# Fitting a nanobody to an HD-GYP domain-containing protein

This site poses a problem of mixed chemistry: arginines, acidic groups and histidines lie among aromatic rings and methionines, so a binder must cover nonpolar surface without leaving buried charges unpaired. The target is an HD-GYP domain-containing protein from Bacillaceae, and the binder is a nanobody. All structures and binding effects described here are computed, not measured.

Target sequence: MYFTIYCFTLFSNIENNGILDCVLYHHERFDGRGYPNQLKGNDIPLSARIIAIVDSYDAMTSKRLYRNEFTKEEALNEIKKHKGTQFDPEIAEVFINIIGEELTFH

Starting nanobody: QVKLEESGGGLVQAGGSLRLSCAASGSILYGYDVGWFRQAPGKEREFVADIFHFGSITYYADSVKGRFTIYRDNYKNTVYLQMNSLKPEDTAVYYCNAESPYTDEDYWGQGTQVTVSS

A model of the two together, with the target as the first chain:
């Protein structure tokens, strides 16, 4: 739903074609088993590696008509389980820490 | 417009296995959240399993955890539901649903019958 907004908001200041890279490659997996080009590790553009995590978290925690959403903690645990496989492990760790701090404020 | 076609249903003995397929035409499934739902006679349609549009993150109804596995093959533009250790209570029409994460669009297949005999 907000995928294009996330790409624009987060990556409009990147010198490369960050928004286009985000759109084209956000389904690539850090382990190289994704699509469309089976890019691996840092061969995946940075913006695509970031949005893969953000989009996944948003999708898991969003209310759906036919599906139960995950709690924020459940979604973070899923992201943690996939560090180094689906997700860039360093970016995932940063994301988990940021969202984890938000959860402990209240 | 996406058209979904389920296949792989049939009659099977309790304890047996079936693999359902949800093949798409008219668009590519790798950008969709795809799930399986089922409806037994006289009951409401219920969620079975879902695979997110990204990677291989999946989730399952409690009643099927450990027995059913959902996965996708982007090369064949198909999502599968492997159903093991089938029970008579799994008897239902199984429907595939594809939901766009970017729009309000969703698509349903016509369903495939699964019958598990004692």
């Amino acid at each position: 739903m907000y995928f294009t907004i996330y790409c624009f908001t987060l990556f409009s200041n990147i010198e490369n074609n960050g928004i286009l890279d985000c759109v084209l490659y956000h389904h690539e997996r850090f382990d190289g088993r994704g699509y469309p080009n089976q890019l691996k590790g840092n061969d995946i553009p940075l913006s695509a590696r970031i949005i893969a995590i953000v989009d996944s978290y948003d999708a898991m925690t969003s209310k759906r008509l036919y599906r139960n959403e995950f709690t924020k903690e459940e979604a973070l645990n899923e992201i943690k389980k996939h560090k180094g496989t689906q997700f860039d492990p360093e970016i995932a760790e940063v994301f988990i820490n940021i969202i984890g701090e938000e959860l402990t404020f209240h | 417009q996406v058209k979904l076609e389920e296949s792989g249903g049939g009659l099977v003995q309790a304890g047996g296995s079936l693999r359902l397929s949800c093949a798409a035409s008219g668009s590519i499934l790798y950008g969709y959240d795809v799930g399986w739902f089922r409806q037994a006679p006289g009951k409401e349609r219920e969620f079975v399993a879902d695979i997110f549009h990204f990677g291989s993150i999946t989730y399952y109804a409690d009643s099927v955890k450990g027995r059913f596995t959902i996965y996708r093959d982007n090369y064949k533009n198909t999502v599968y539901l492997q159903m093991n250790s089938l029970k008579p209570e799994d008897t239902a029409v199984y429907y595939c649903n594809a939901e766009s994460p970017y729009t309000d669009e969703d698509y349903w297949g016509q369903g495939t019958q699964v019958t598990v005999s004692s």

Numbering is sequential along each chain, with no antibody scheme. Each step alters the template, meaning the best design so far, and is compared with it. Substitutions are always in the binder.

## The CDR2 and CDR1 loops

Step 1. What happens when Phe52 to Leu is combined with Phe54 to Gly? In CDR2, Phe52 rests against target Ala59 and Met60, and Phe54 against target Asp55 and Ser56.

Prediction: The pair ranks far higher and becomes the template. Leu52 keeps the same partners, while Gly54 only grazes target His27 and Gln86. Binder His53 now presses against target Asp55, and binder Phe47 against target Tyr66. Shedding bulk may let the loop settle, though neither substitution can be credited alone.

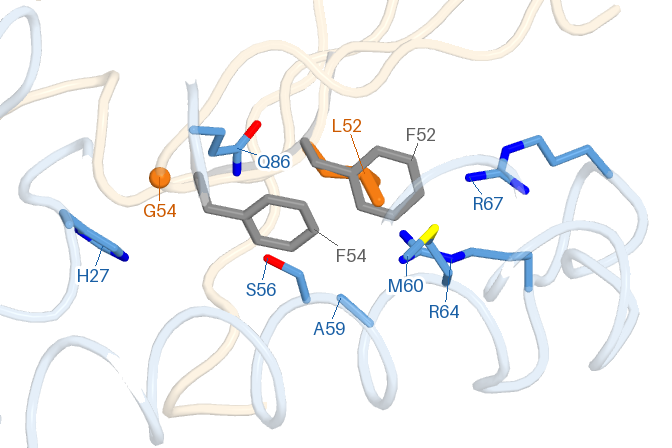
Phe52 to Leu and Phe54 to Gly near target Asp55's neighbours Ser56, Ala59 and Met60, with old side chains gray, new ones orange and target residues blue. These views use one predicted model apiece and draw its polar contacts as dashes; the discussion ignores those that don't recur across predictions.

Step 2. How does Tyr30 to Ala fare? This CDR1 tyrosine touches target His27 and Tyr35 and hydrogen-bonds to the His27 backbone.

Prediction: The rank is about the same, and the template stays. Ala30 retains only the Tyr35 contact, suggesting that the ring and its hydrogen bond bring little net benefit.

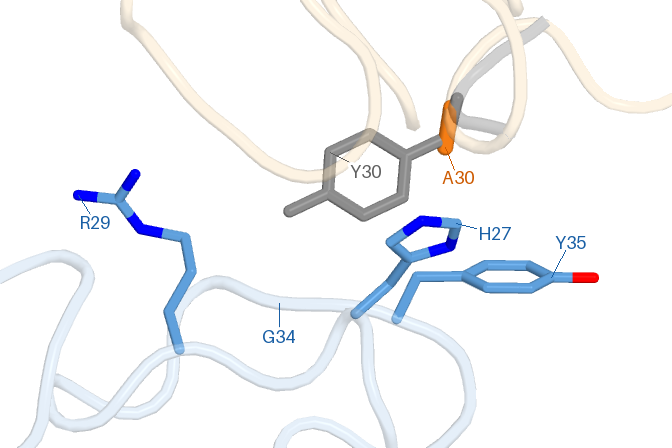
Tyr30 to Ala beside target His27 and Tyr35.

Step 3. What follows from Ser56 to Tyr with Tyr59 to Phe, both in CDR2? Binder Ser56 hydrogen-bonds to target Arg29 and, through its backbone, to Gln86. Tyr59 lies against target Arg67 and Phe70.

Prediction: The pair is predicted to impair binding and is dropped. Phe59 keeps its partners, but Tyr56 leans on Arg29 without either hydrogen bond, and binder Ile57 loses target Phe87. Bulk at 56 is a plausible, unisolated cause.

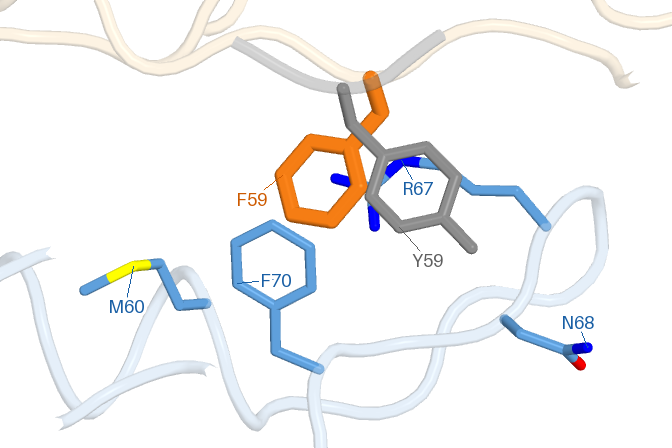
Tyr59 to Phe beside target Arg67 and Phe70.

Step 4. What is the effect of Ile57 to Gln with Tyr59 to Gln? In CDR2, Ile57 contacts target Met60, Glu78 and Phe87, while Tyr59 covers target Arg67 and Phe70.

Prediction: This design ranks far lower and is discarded. Its placement is too uncertain to read contacts from, but polar amides probably substitute poorly on this largely nonpolar surface.

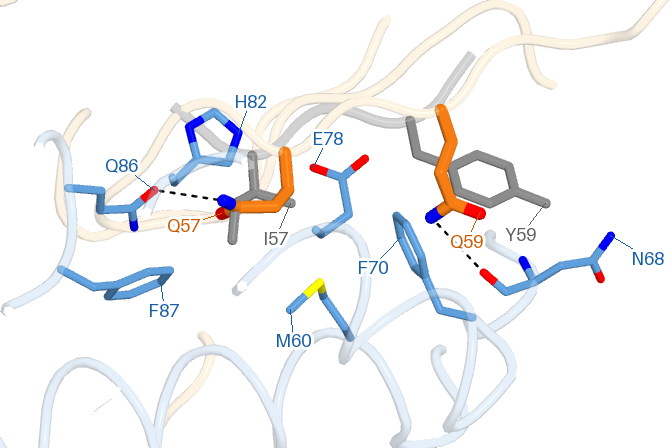
Ile57 to Gln and Tyr59 to Gln near target Met60, Phe70 and Phe87.

## The CDR3 edge and the nonpolar contacts

Step 5. How does the interface respond to Pro101 to Gly? This CDR3 proline just brushes target Met1.

Prediction: A weaker binder is expected, so proline stays. Gly101 makes a backbone hydrogen bond with Met1, and CDR2 contacts shift: binder Gly54 bonds to target Arg29, while binder Ile57 loses target Phe87. Proline may matter by stiffening its loop.

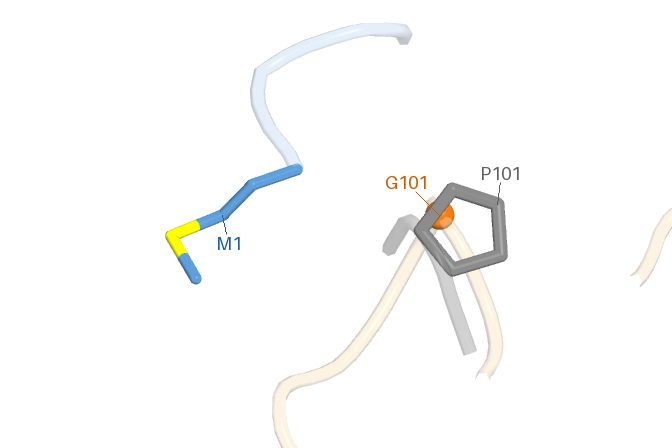
Pro101 to Gly beside target Met1.

Step 6. What does Ile57 to Val do? The isoleucine reaches target Met60, Glu78 and Phe87.

Prediction: The substitution is predicted to impair binding and is not kept. Valine, one carbon smaller, reaches only Met60. The position appears to need length as well as hydrophobicity.

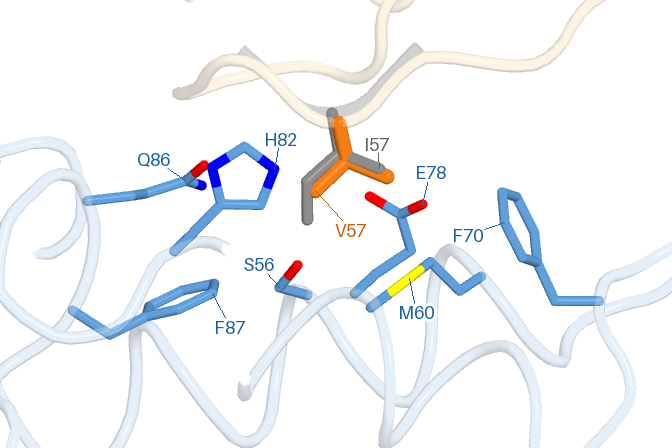
Ile57 to Val among target Met60, Glu78 and Phe87.

Step 7. Where does Ile28 to Leu leave the design? Ile28, in CDR1, sits against target Tyr35.

Prediction: Binding is expected to be essentially unchanged, and the template stands. Leucine makes the same contact, so the branching pattern seems unimportant here.

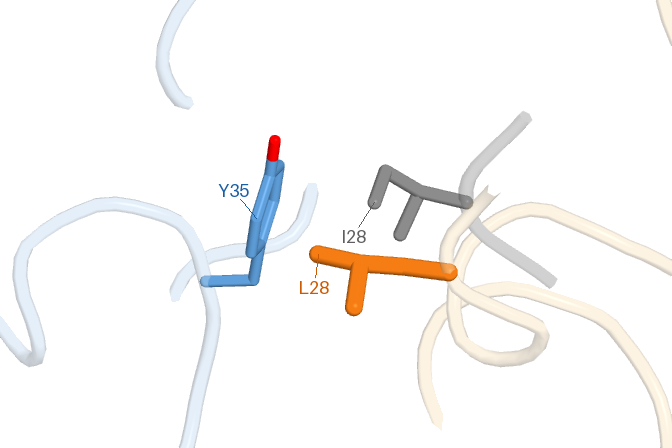
Ile28 to Leu beside target Tyr35.

Step 8. What comes of Ile57 to Ser with Tyr59 to Met? Ile57 meets target Met60, Glu78 and Phe87, and Tyr59 meets target Arg67 and Phe70.

Prediction: A much weaker binder is expected, and the pair is set aside. No reliable binding geometry emerges. Serine is smaller still than valine and methionine lacks a flat ring, so both could contribute.

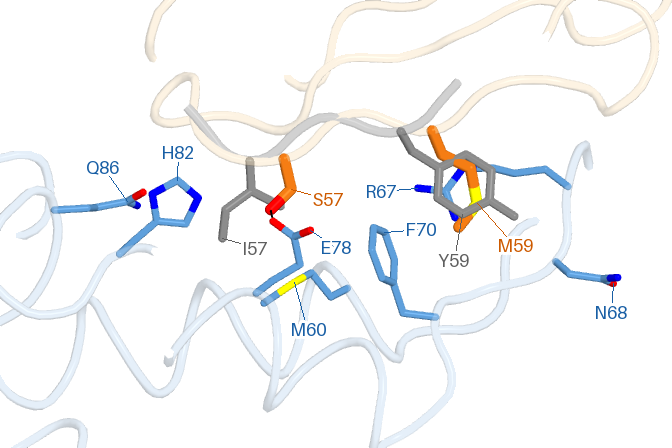
Ile57 to Ser and Tyr59 to Met near target Met60, Arg67 and Phe70.

## The polar contacts and the rim

Step 9. How do Ser56 to Thr and Pro101 to Ala fare together? Binder Ser56 hydrogen-bonds to target Arg29 and Gln86, while Pro101 lightly touches target Met1.

Prediction: The design ranks lower and is dropped. Thr56 only skims target Arg29, His82 and Gln86, and Ala101 remains marginal to Met1. Lost hydrogen bonds, a looser CDR3 or both may be responsible.

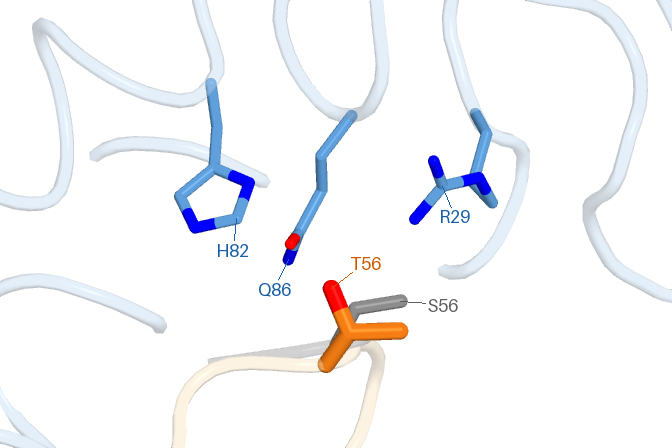
Ser56 to Thr near target Arg29, His82 and Gln86.

Step 10. What results from Tyr30 to Gln with Tyr59 to Gln? Tyr30 contacts target His27 and Tyr35, and Tyr59 contacts target Arg67 and Phe70.

Prediction: The pair is predicted to impair binding greatly, so both tyrosines stay. Gln30 preserves the Tyr35 contact and the bond to the His27 backbone. Gln59 touches Phe70 and bonds to the backbone of target Asn68, but leaves Arg67. Binder Phe47 and Leu52 also lose target Tyr66 and Ala59, respectively. Since position 30 tolerated alanine, suspicion falls mainly on position 59.

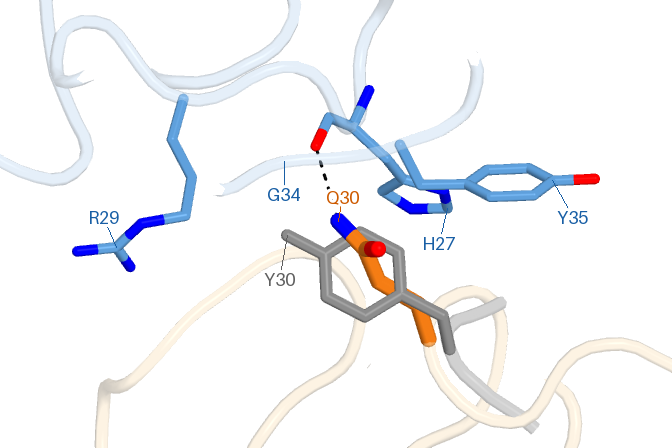
Tyr30 to Gln beside target His27 and Tyr35.

Step 11. What does Ser56 to Asp do? The binder's serine hydrogen-bonds to target Arg29 through its side chain and to Gln86 through its backbone.

Prediction: The substitution is predicted to improve binding and joins the template. Asp56 forms a salt bridge with Arg29 and keeps the Gln86 bond, although binder Tyr30 loses its bond to target His27. A compact, negatively charged partner for the arginine is the likely benefit.

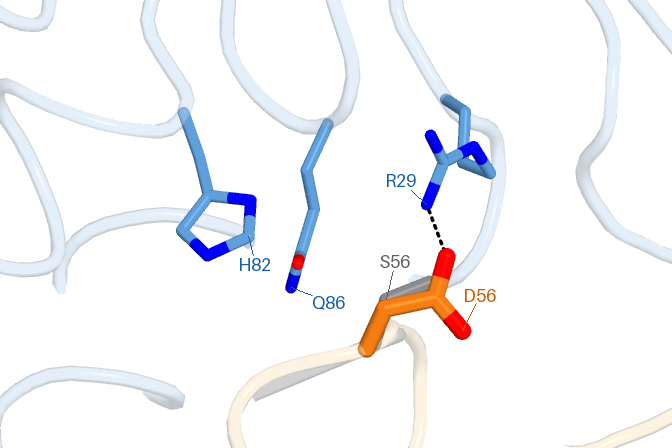
Ser56 to Asp near target Arg29, His82 and Gln86.

Step 12. What happens with Tyr30 to Pro and Asp50 to Glu? Tyr30 now lies against target His27, Gly34 and Tyr35. Asp50, in CDR2, forms a salt bridge with target Arg67.

Prediction: This is expected to be a weaker binder and is not carried forward. Pro30 touches only Tyr35. Glu50 keeps the salt bridge and adds a hydrogen bond to target Tyr66, but fits less snugly against Arg67, and binder Gly54 loses a backbone bond to target Gln86. Either proline's rigidity or glutamate's length could be the cost.

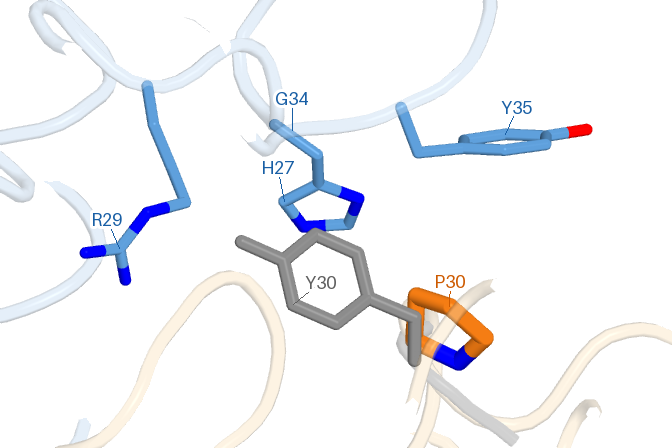
Tyr30 to Pro near target His27, Gly34 and Tyr35.

Step 13. How does Tyr102 to His compare? This CDR3 tyrosine contacts target Phe3 and His26 and hydrogen-bonds to His26, His27 and Asp55.

Prediction: It ranks about level with the template, which is retained. His102 keeps only the Phe3 contact. Those hydrogen bonds may do little more than repay the cost of displacing water.

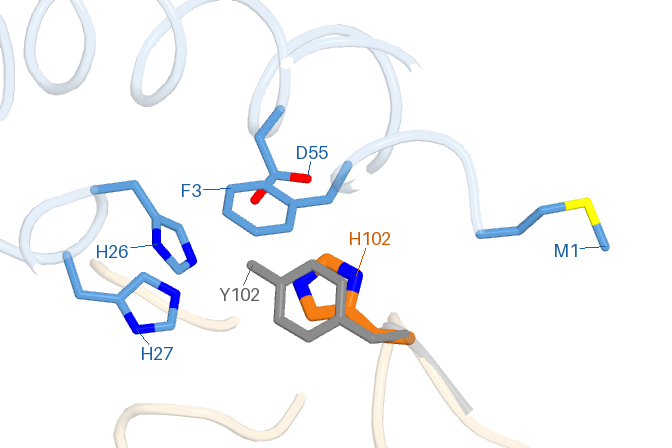
Tyr102 to His near target Phe3, His26, His27 and Asp55.

Step 14. What is the effect of Ile28 to Thr? The isoleucine's partner is target Tyr35.

Prediction: The rank hardly moves, and isoleucine stays. Thr28 makes only faint contact with Tyr35. Binder Tyr30 regains its bond to target His27, while binder Gly54 loses its bond to target Gln86. As with leucine, position 28 looks permissive.

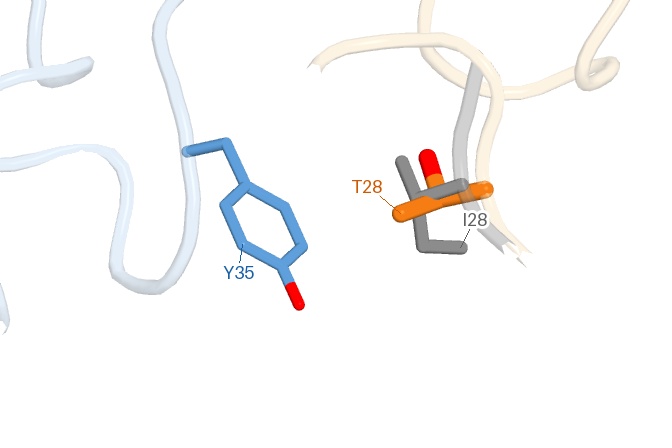
Ile28 to Thr beside target Tyr35.

## The arginine contacts and the loop backbones

Step 15. What follows from Asp33 to Ile with Leu52 to Ile? Asp33, in CDR1, forms a salt bridge with target Arg64, and Leu52 rests on target Ala59 and Met60.

Prediction: The pair ranks far lower and is discarded. Ile52 keeps its partners, while Ile33 touches Arg64 without pairing its charge. Binder Glu99 picks up a salt bridge to Arg64, and binder Trp108 meets target Tyr66. Losing the aspartate is a likely cause, but altered branching at 52 may also count.

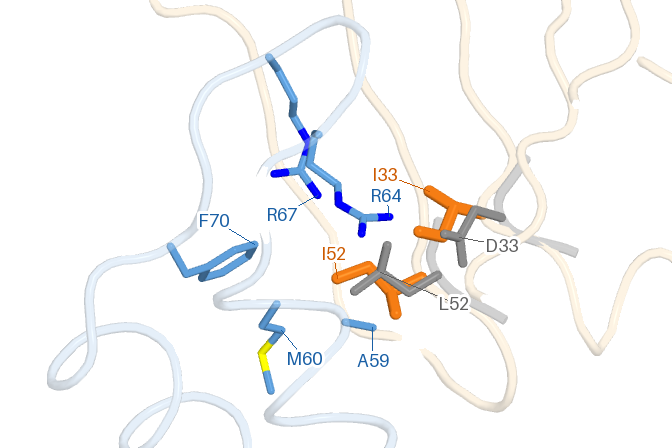
Leu52 to Ile and Asp33 to Ile near target Ala59, Met60 and Arg64.

Step 16. How does Tyr30 to Gly fare? The tyrosine spans target His27, Gly34 and Tyr35.

Prediction: A stronger binder is expected, and this becomes the template. Gly30 scarcely meets Tyr35, but neighbouring binder Gly31 gains a backbone hydrogen bond to it, while binder Gly54 loses its bond to target Gln86. Alanine made no difference on an earlier template, so the gain may come from glycine's backbone freedom more than from removing the ring.

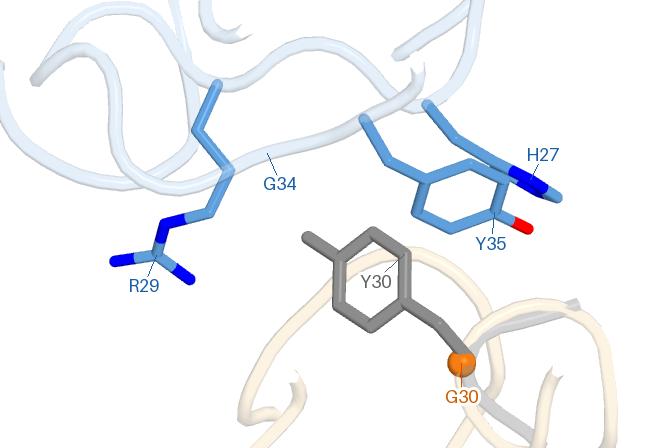
Tyr30 to Gly near target His27, Gly34 and Tyr35.

Step 17. What does Gly55 to Leu do? This CDR2 glycine sits at the fringe of target Arg29 and Gln86.

Prediction: The substitution is predicted to impair binding severely and is dropped. Leu55 contacts target Ser56, Gln86 and Phe87, and binder Gly30 and Gly54 gain backbone bonds. However, binder Asp56 loses its Gln86 bond and binder Ile57 loses Phe87. Leucine probably distorts the turn and displaces its neighbours.

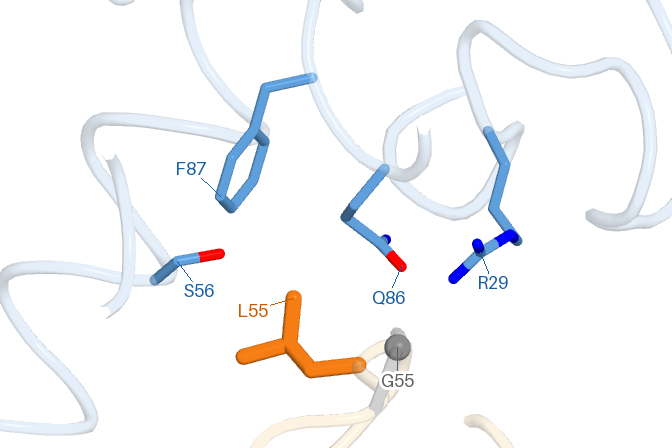
Gly55 to Leu near target Ser56, Gln86 and Phe87.

Step 18. What comes of Asp50 to Ile with Thr58 to Ala, both in CDR2? Asp50 nestles against target Arg67 in a salt bridge, and Thr58 grazes target Phe70.

Prediction: The design ranks far lower, and the template stands. Ile50 contacts target Tyr66 instead of Arg67, Ala58 stays peripheral, and binder Tyr102 loses its bond to target Asp55. The missing salt bridge is the likelier cause, though it is not tested alone.

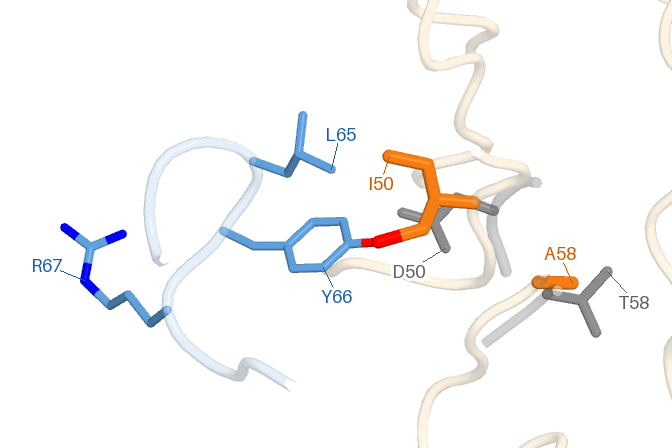
Asp50 to Ile and Thr58 to Ala near target Tyr66 and Arg67.

## The whole interface

The best design comes from step 16 and carries Tyr30 to Gly, Phe52 to Leu, Phe54 to Gly and Ser56 to Asp. It ranks far higher than the start, and its predicted interface is of moderate confidence.

Final nanobody: QVKLEESGGGLVQAGGSLRLSCAASGSILGGYDVGWFRQAPGKEREFVADILHGGDITYYADSVKGRFTIYRDNYKNTVYLQMNSLKPEDTAVYYCNAESPYTDEDYWGQGTQVTVSS

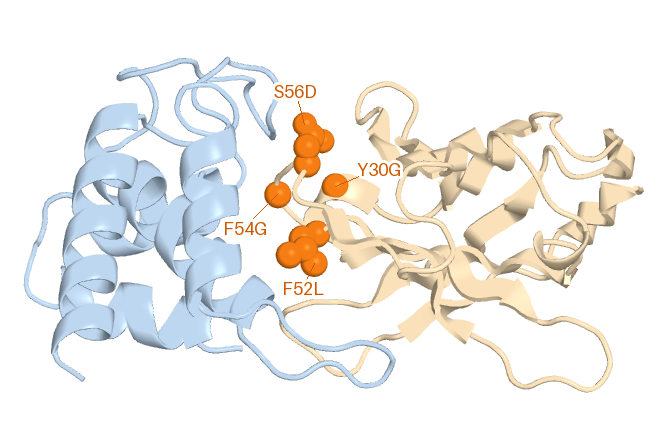
The final complex, with the target pale blue, the binder pale orange and side chains that differ from the start as orange spheres.

The predictions favor binder aspartates at 33, 50 and 56, facing target Arg64, Arg67 and Arg29, respectively. Only the one at 56 is tested in isolation. They also favor nonpolar cover: Leu52 on target Ala59 and Met60, Ile57 long enough to reach target Phe87, and an aromatic ring at 59 over target Arg67 and Phe70. The framework's Phe37 and Phe47, never varied, lie against target Tyr66.

Around these contacts, the predictions favor binder glycines at 30 and 55, glycine at 54 together with Leu52, and proline at 101. Positions 28 and 102 tolerate the alternatives tried. They argue against bulk at 55, short or polar side chains at 57, glutamine at 59, and hydrophobic replacements for the aspartates. An added contact is no guarantee of better predicted binding, especially when its neighbours lose theirs.